Client: My target is a Sulfitobacter protein containing a lysozyme inhibitor LprI-like N-terminal domain. The site is largely helical, and the binder is an antibody Fv.

Target: MLKYVFFWLLLIPAMATAEKVGPASELLPECTAPQTDPNAVHRCLFAMGDQVERDMVRAYLDAQAALAAFDQAFSRKADASASALLQSSQIAFEEYRKYHCAFPERLMLGGTAAINVTLGCRIDLTRSRIEQLQDYATAR

Starting Fv: VH: QVQLQQPGAELVQPGTSVRLSCKASGYSDEDYTMHWVKQRPGQGLEWIGEIKPYIGNVNYNEKFKTKATLTVDKSSSTAYMQLSSLTSEDSAVYYCTRSDIIWARFDYWGQGTLVTVSA VL: DIQMTQSPASLSASVGETVTITCRASGNIDFPLAWYQQKQGKSPQLLVYNTDSLADGVPSRFSGSESGTQYSLKINSLQPEDFGSYYCQHMGSPPLTFGSGTKLELK

Folding the sequences together gives this model.
């Protein structure tokens, strides 16, 4: 009977393997798969990040226009408006993205590899945000 | 051609306020962040703050948080900085400059507005 | 807040010499560093962004580099148009502080 309890305790160490990596642990394969040159990877990630940021700004403006029309059609007060809530959520998203994607640099002790992981994190989160913003713009 | 147009000079009295303008042309100003920079005569550059036109969000250097107020008028593509409670310490050249979000670079600068605070 | 310690404050050099200007960040910066040139009476102009990328139209005699928290701007074979003031700036989390500047003067 005590041997079964001791056997359960020996199984716990397998949970100590820490492959737990933050959301920014994956590099974007569109930039890393075709290249081994770190400078080429950096340029690819920066260019992709620039384009994704522009796409987010457009998606936000489209969502704002749709929600403003919705708020006007239902005569909502400014503090209860969907467009005001979207603005607050976008500001919060940018703050969340900034701090969340800074973790890889702190955990990896900096360097070129850490910058690339930070950029990948920003791109990944921003693409997900674009989908959310597009849903708001096309909501019935 | 990207241009940031600023008035050349402002002569103001102590204790008053002044509003400096920066008119953007030659690009889609909603996609870029506008920054303001102070330079006292013979001294270095100080970052005052930034405003994102697409959303209106502002970040200030704590040193300037009660001195400066940043706004934009999207219909005229003009950024503004109001300086309040002027003292001789506020006499400087004030630049507007833009940045893209990803490349993190101030690639275009206004010519600067010389603010002179005199009794 | 990240402080940028720039050195030297002033530097005298001759045309054709190679000079190096440094900035030290007080901690790790989240995003890359930029370098600016300011000629007397003029607005600053971007030289280097992303630590080592040259802005459009900047001659290849300029180069940027990093080692840990130290960042360098190197100017090979100085030309007459290179004299003026130089500033670094970190582009991480606000405040986006500048270095104190380096005045590069003709000897």

Consultant: Binder residues carry HC or LC for heavy or light chain and are numbered sequentially along each; unprefixed residues are the target's. All structures and effects here are predicted, with no binding measurements behind them. Each mutant is built on and compared with the reference, the best design so far.

Client: What do HC D31→G and HC Y54→Q do?

Consultant: They are predicted to destabilize the complex severely. In the reference, HC Y54 in CDR-H2 lies against V57, Y60, Q90 and E94, hydrogen-bonding to the last two, while HC D31 in CDR-H1 only grazes V57. The mutant cannot be placed reliably, so blaming the lost tyrosine is an inference.

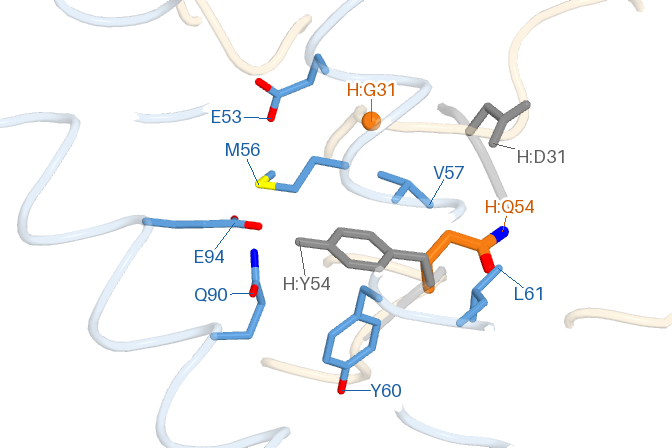
HC Y54→Q and HC D31→G near V57, Y60, Q90 and E94, with old side chains gray, new ones orange and target residues blue. In every panel, a dashed line is a polar contact in that particular model; some don't hold up in repeat predictions, and the text doesn't count them.

Client: And HC E30→R with HC Y54→G?

Consultant: Predicted affinity is far lower. HC E30 in CDR-H1 merely brushes V57 and L61, whereas glycine at HC 54 removes both the ring and its hydrogen-bonding hydroxyl. Again, the mutant's position is too uncertain to assign new contacts.

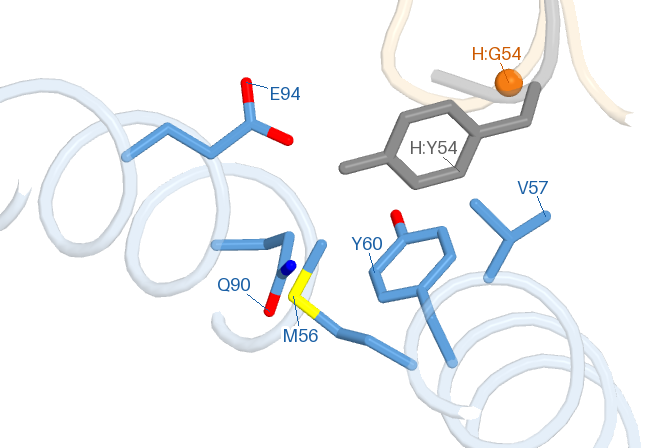
HC Y54→G, overlaid on the reference pose, near V57, Y60, Q90 and E94.

Client: What about HC W103→Q with LC G92→S?

Consultant: This pair is predicted to stabilize the complex and becomes the reference. HC W103 in CDR-H3 touches only F46; glutamine keeps that contact and hydrogen-bonds to D50 through both side chain and backbone. The pose shifts, bringing HC D100 against D50 and into a salt bridge with R54, although HC K52 approaches the similarly charged R97. LC 92 in CDR-L3 has no lasting target contact either way. Giving D50 a polar partner plausibly helps, but neither replacement is isolated.

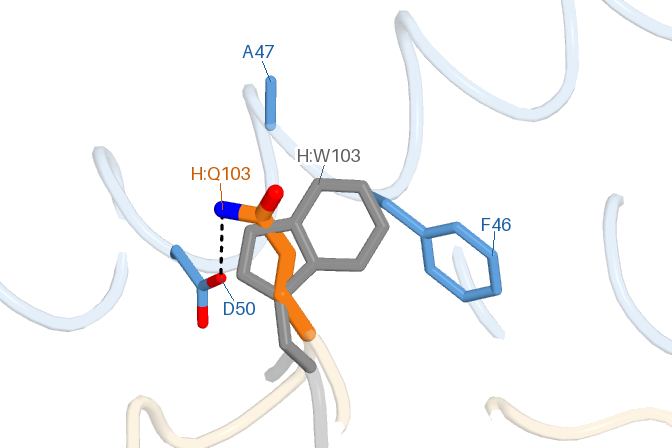
HC W103→Q beside F46, A47 and D50.

Client: How do HC Y54→H and LC D30→I fare?

Consultant: The calculation strongly disfavors them. Histidine retains V57 and the E94 hydrogen bond but loses Y60 and Q90, perhaps through shorter reach. LC 30 in CDR-L1 moves from I115 to A102 as the pose shifts. Also lost are HC I55's contact with Q87, HC D100's bridge to R54 and HC I101's backbone bond to D50.

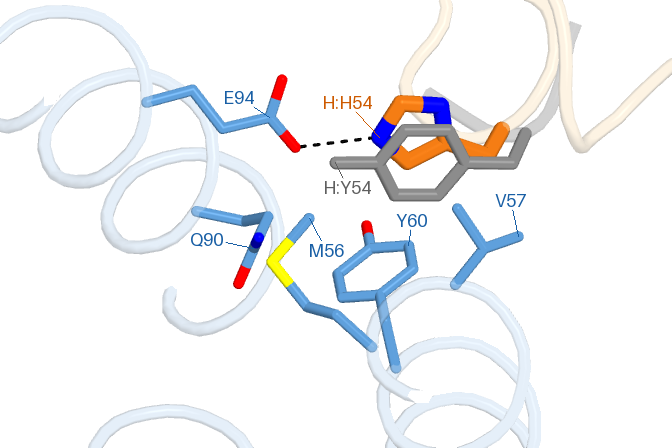
HC Y54→H among V57, Y60, Q90 and E94.

Client: What follows from HC D31→E and HC I101→L?

Consultant: They are predicted to be tolerated, without gain, so the reference stands. The longer glutamate keeps HC 31 against R54 and adds a salt bridge to R58. Leucine at HC 101 retains E53 and reaches R54, but the backbone bond to D50 goes. These changes may offset each other.

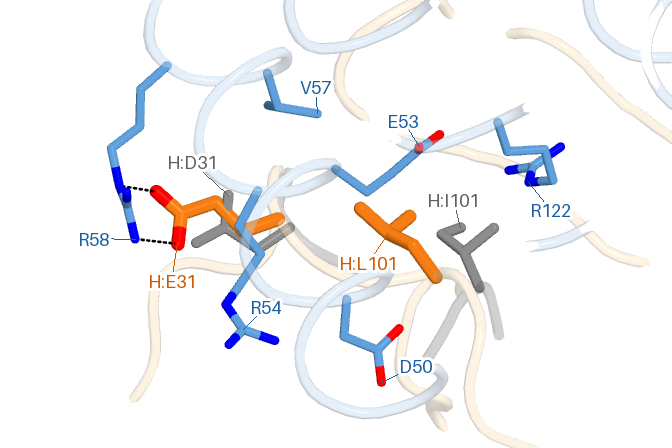
HC I101→L and HC D31→E with D50, E53, R54 and R58.

Client: And HC E30→K with LC D30→E?

Consultant: Predicted affinity is essentially unchanged, and neither is kept. HC 30 rests on L61 with either charge, suggesting that its charge matters little here. Glutamate at LC 30 adds T112 to the existing I115 contact without evident benefit.

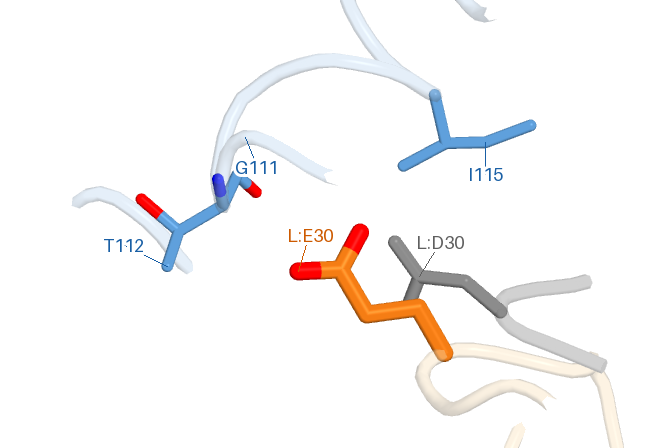
LC D30→E beside G111, T112 and I115.

Client: What about HC I102→L with LC M91→Y?

Consultant: The calculation favors this mutant, making it the reference. At HC 102 in CDR-H3, leucine keeps F46, G49, R122 and the backbone bond to D50, while trading packing against D50 for L119. Branching farther from the backbone may fit this partly nonpolar patch better. Neither residue at LC 91 holds a target contact, but an indirect contribution from tyrosine remains possible.

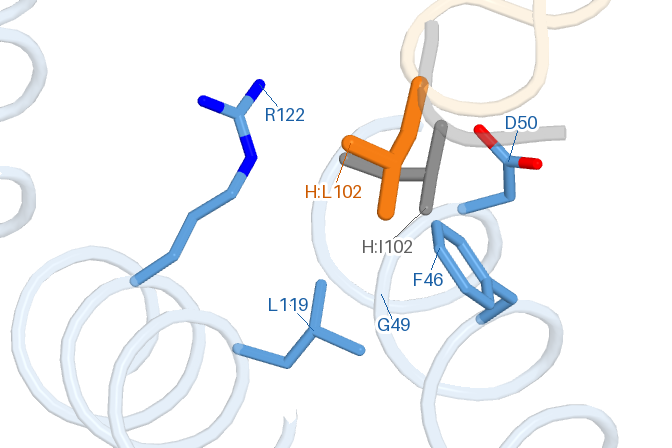
HC I102→L among F46, G49, D50, L119 and R122.

Client: How about HC D100→R and LC F31→I?

Consultant: Together they are predicted to be damaging. HC 100 still touches D50, but its salt bridge with R54 becomes a close meeting of positive charges, a likely cost. HC I101 also loses its backbone bond to D50. In CDR-L1, LC F31 covers N39, H42, R43 and F46, whereas isoleucine misses F46.

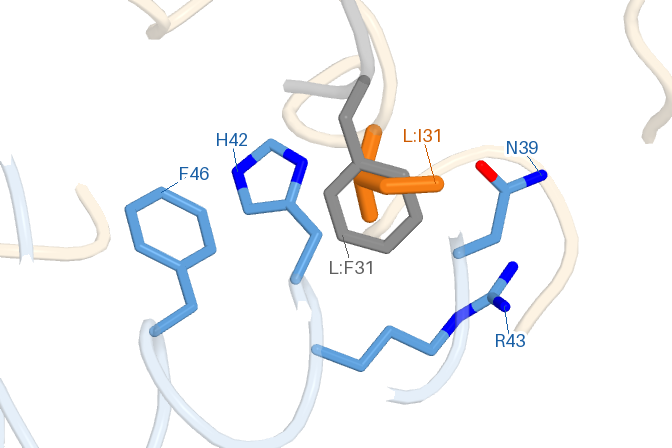
LC F31→I facing N39, H42, R43 and F46.

Client: And LC F31→I paired with HC I101→L?

Consultant: The calculation is indifferent, so the reference stays. Here isoleucine keeps all of phenylalanine's partners, and LC D30 gains a hydrogen bond to H42. HC L101 again exchanges the D50 bond for contact with R54. This points toward HC D100→R as the previous mutant's main liability.

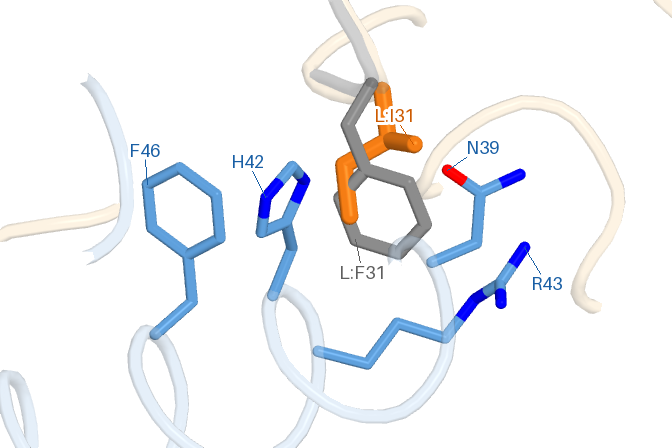
LC F31→I with N39, H42, R43 and F46.

Client: What do HC Y54→H and HC L102→E give?

Consultant: Much lower predicted affinity. Histidine touches V57 and Y60 but makes neither of tyrosine's hydrogen bonds, and HC N57 loses its bond to E94. Glutamate at HC 102 forms a salt bridge with R122, yet leaves F46 and L119 and sits near the negative E53. Either replacement could be costly.

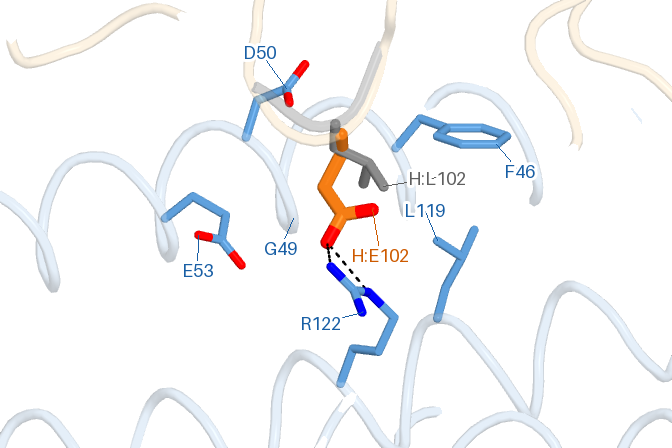
HC L102→E among F46, E53, L119 and R122.

Client: What about HC D31→F with HC Y54→L?

Consultant: They are predicted to be highly damaging. Leucine has no polar group for Q90 or E94 and keeps only V57 of tyrosine's partners. Phenylalanine at HC 31 stays against R54 and reaches V57, but cannot make the salt bridge that aspartate forms with R58 in this reference.

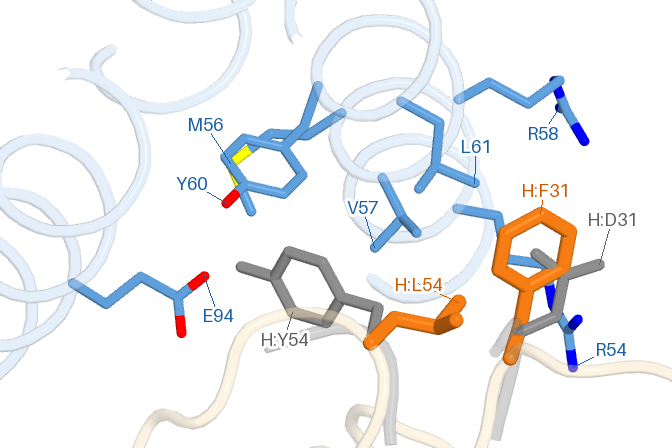
HC Y54→L and HC D31→F near R54, V57, R58, Y60 and E94.

Client: And HC Y54→Q with LC S53→W?

Consultant: This mutant is predicted to destabilize the complex greatly. Glutamine touches V57 and L61 but loses Y60 and the bonds to Q90 and E94, so polarity alone seems insufficient. Neighboring HC I55 gains a backbone bond to Q87 but stops packing against Q87 and I91. In CDR-L2, LC S53 skims R43, while tryptophan finds no consistent partner.

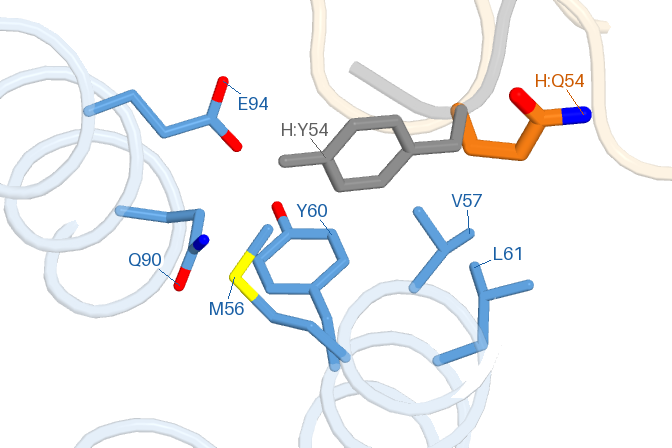
HC Y54→Q near V57, Y60, L61, Q90 and E94.

Client: How do HC K52→S and LC N50→G fare?

Consultant: Predicted affinity is lower. HC K52 in CDR-H2 forms a salt bridge with E94 despite nearby R97 and R122; serine makes no sustained contact. The bridge may outweigh the repulsion. However, although LC 50 only grazes the target before and after, LC F31 loses N39 and H42, so the light chain may share the cost.

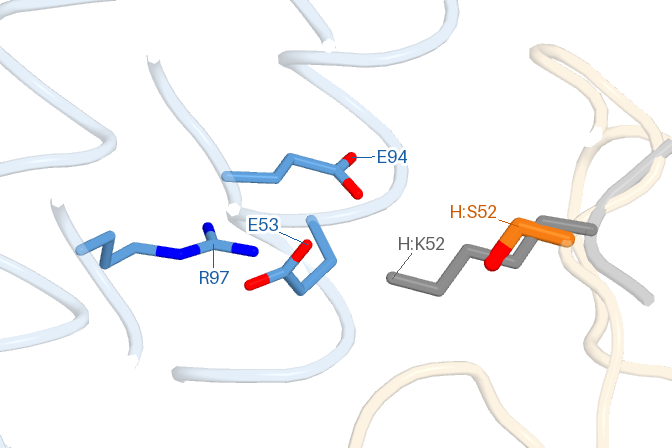
HC K52→S beside E53, E94 and R97.

Client: What about HC E30→D and LC L96→Q?

Consultant: The pair is predicted to be neutral and is not carried forward. The shorter aspartate keeps L61 but loses the reference's salt bridge from HC 30 to R58, which therefore looks dispensable. LC 96 in CDR-L3 does not engage the target in either form.

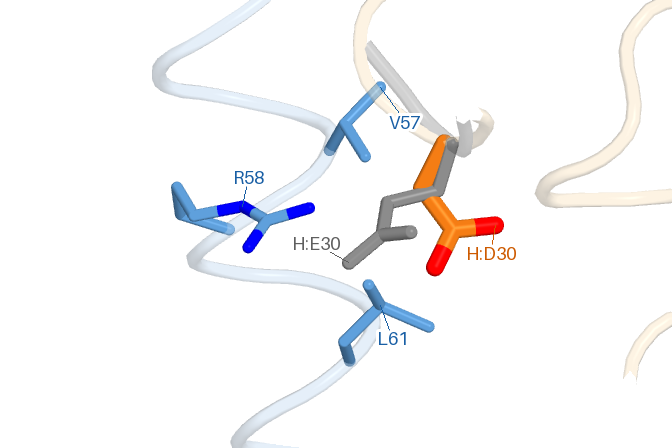
HC E30→D near V57, R58 and L61.

Client: And HC E30→D with HC I101→L?

Consultant: Predicted affinity stays about level, leaving the reference in place. HC D30 keeps L61, but both it and HC D31 lack the bridges to R58. HC L101 swaps the D50 bond for R54, while HC L102 settles against D50. Water competes well for exposed charges, which might explain why these bridges count for little.

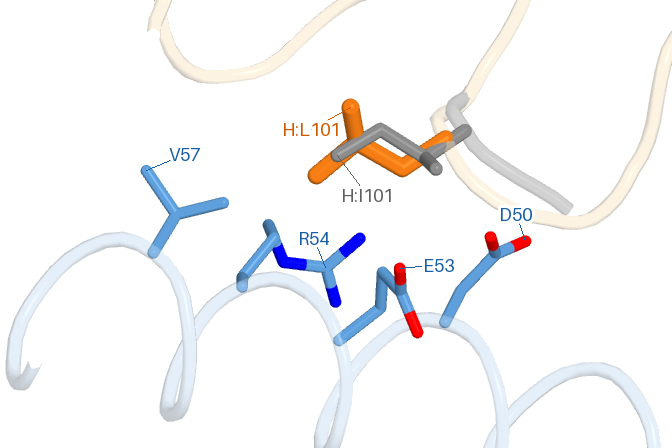
HC I101→L beside D50, E53, R54 and V57.

Client: What do HC Y54→L and HC Q103→Y do?

Consultant: They are heavily disfavored by the calculation. Leucine touches only L61, abandoning all of HC Y54's partners. Tyrosine at HC 103 keeps F46 but loses glutamine's hydrogen bonds to D50. Both loops shed polar contacts, and their shares of the loss cannot be separated.

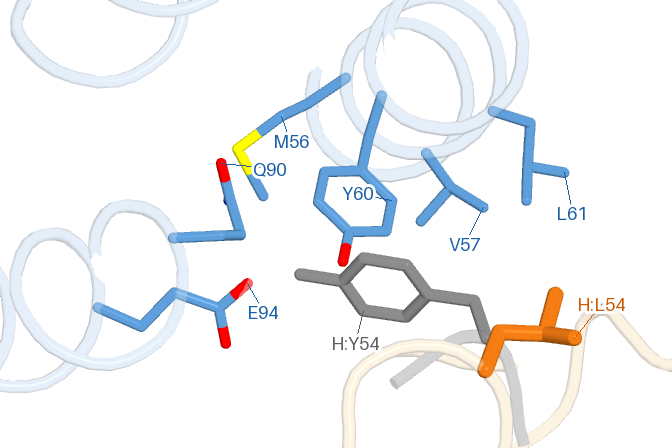
HC Y54→L among V57, Y60, L61, Q90 and E94.

Client: How do HC D31→E and HC I101→L fare on the current reference?

Consultant: They are again predicted to be tolerated, with no advantage. Either acid at HC 31 touches R54 and bridges to R58. HC L101 keeps E53, adds R54 and gives up the backbone bond to D50, while HC L102 gains packing there. The reference is unchanged.

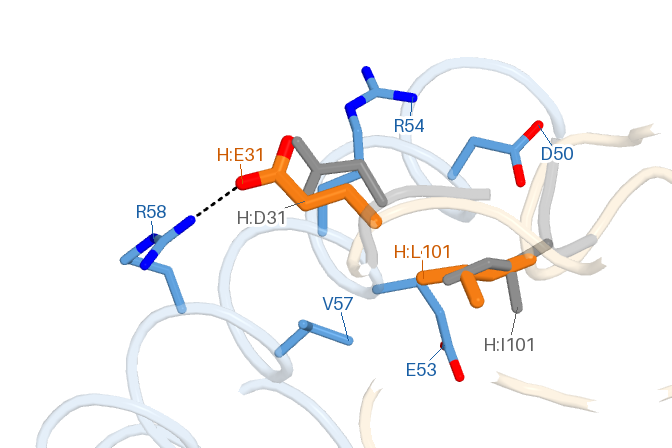
HC I101→L and HC D31→E near D50, E53, R54 and R58.

Client: Which design comes out best overall?

Consultant: The one carrying HC W103→Q, LC G92→S, HC I102→L and LC M91→Y. Its predicted affinity is far higher than the starting design's, and its interface is modelled with confidence.

Final Fv: VH: QVQLQQPGAELVQPGTSVRLSCKASGYSDEDYTMHWVKQRPGQGLEWIGEIKPYIGNVNYNEKFKTKATLTVDKSSSTAYMQLSSLTSEDSAVYYCTRSDILQARFDYWGQGTLVTVSA VL: DIQMTQSPASLSASVGETVTITCRASGNIDFPLAWYQQKQGKSPQLLVYNTDSLADGVPSRFSGSESGTQYSLKINSLQPEDFGSYYCQHYSSPPLTFGSGTKLELK

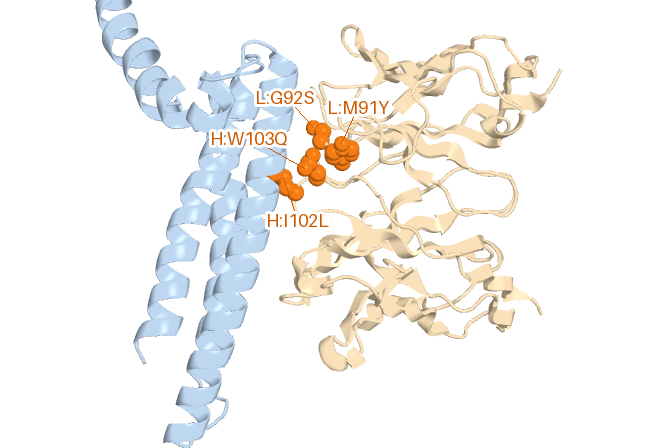
The whole final complex, with the target pale blue, the binder pale orange and side chains that differ from the start as orange spheres.

Client: So what does this target want from a binder?

Consultant: The predictions most consistently favor tyrosine at HC 54, combining a ring against V57 and Y60 with hydrogen bonds to Q90 and E94. Every mutant with glycine, glutamine, histidine or leucine there fares far worse, though each carries a second replacement. Nearby, nonpolar HC I55 covers Y60 and I91, while positive HC K52 and polar HC N57 engage E94.

In CDR-H3, the favored pattern is an acid at HC 100 for R54, leucine at HC 102 for F46 and L119, and glutamine at HC 103 for D50. The latter two arrive with light-chain replacements whose contributions are unresolved. The light chain adds LC F31 and LC P32 against F46, and LC D52 paired with R43.

There appears to be room for lysine or aspartate at HC 30, glutamate at HC 31 or LC 30, leucine at HC 101 and isoleucine at LC 31. With the same caution about paired replacements, the predictions argue against losing HC Y54, shortening HC K52, placing a positive charge at HC 100 or an acid at HC 102, and trading HC Q103's hydrogen bonds for aromatic bulk.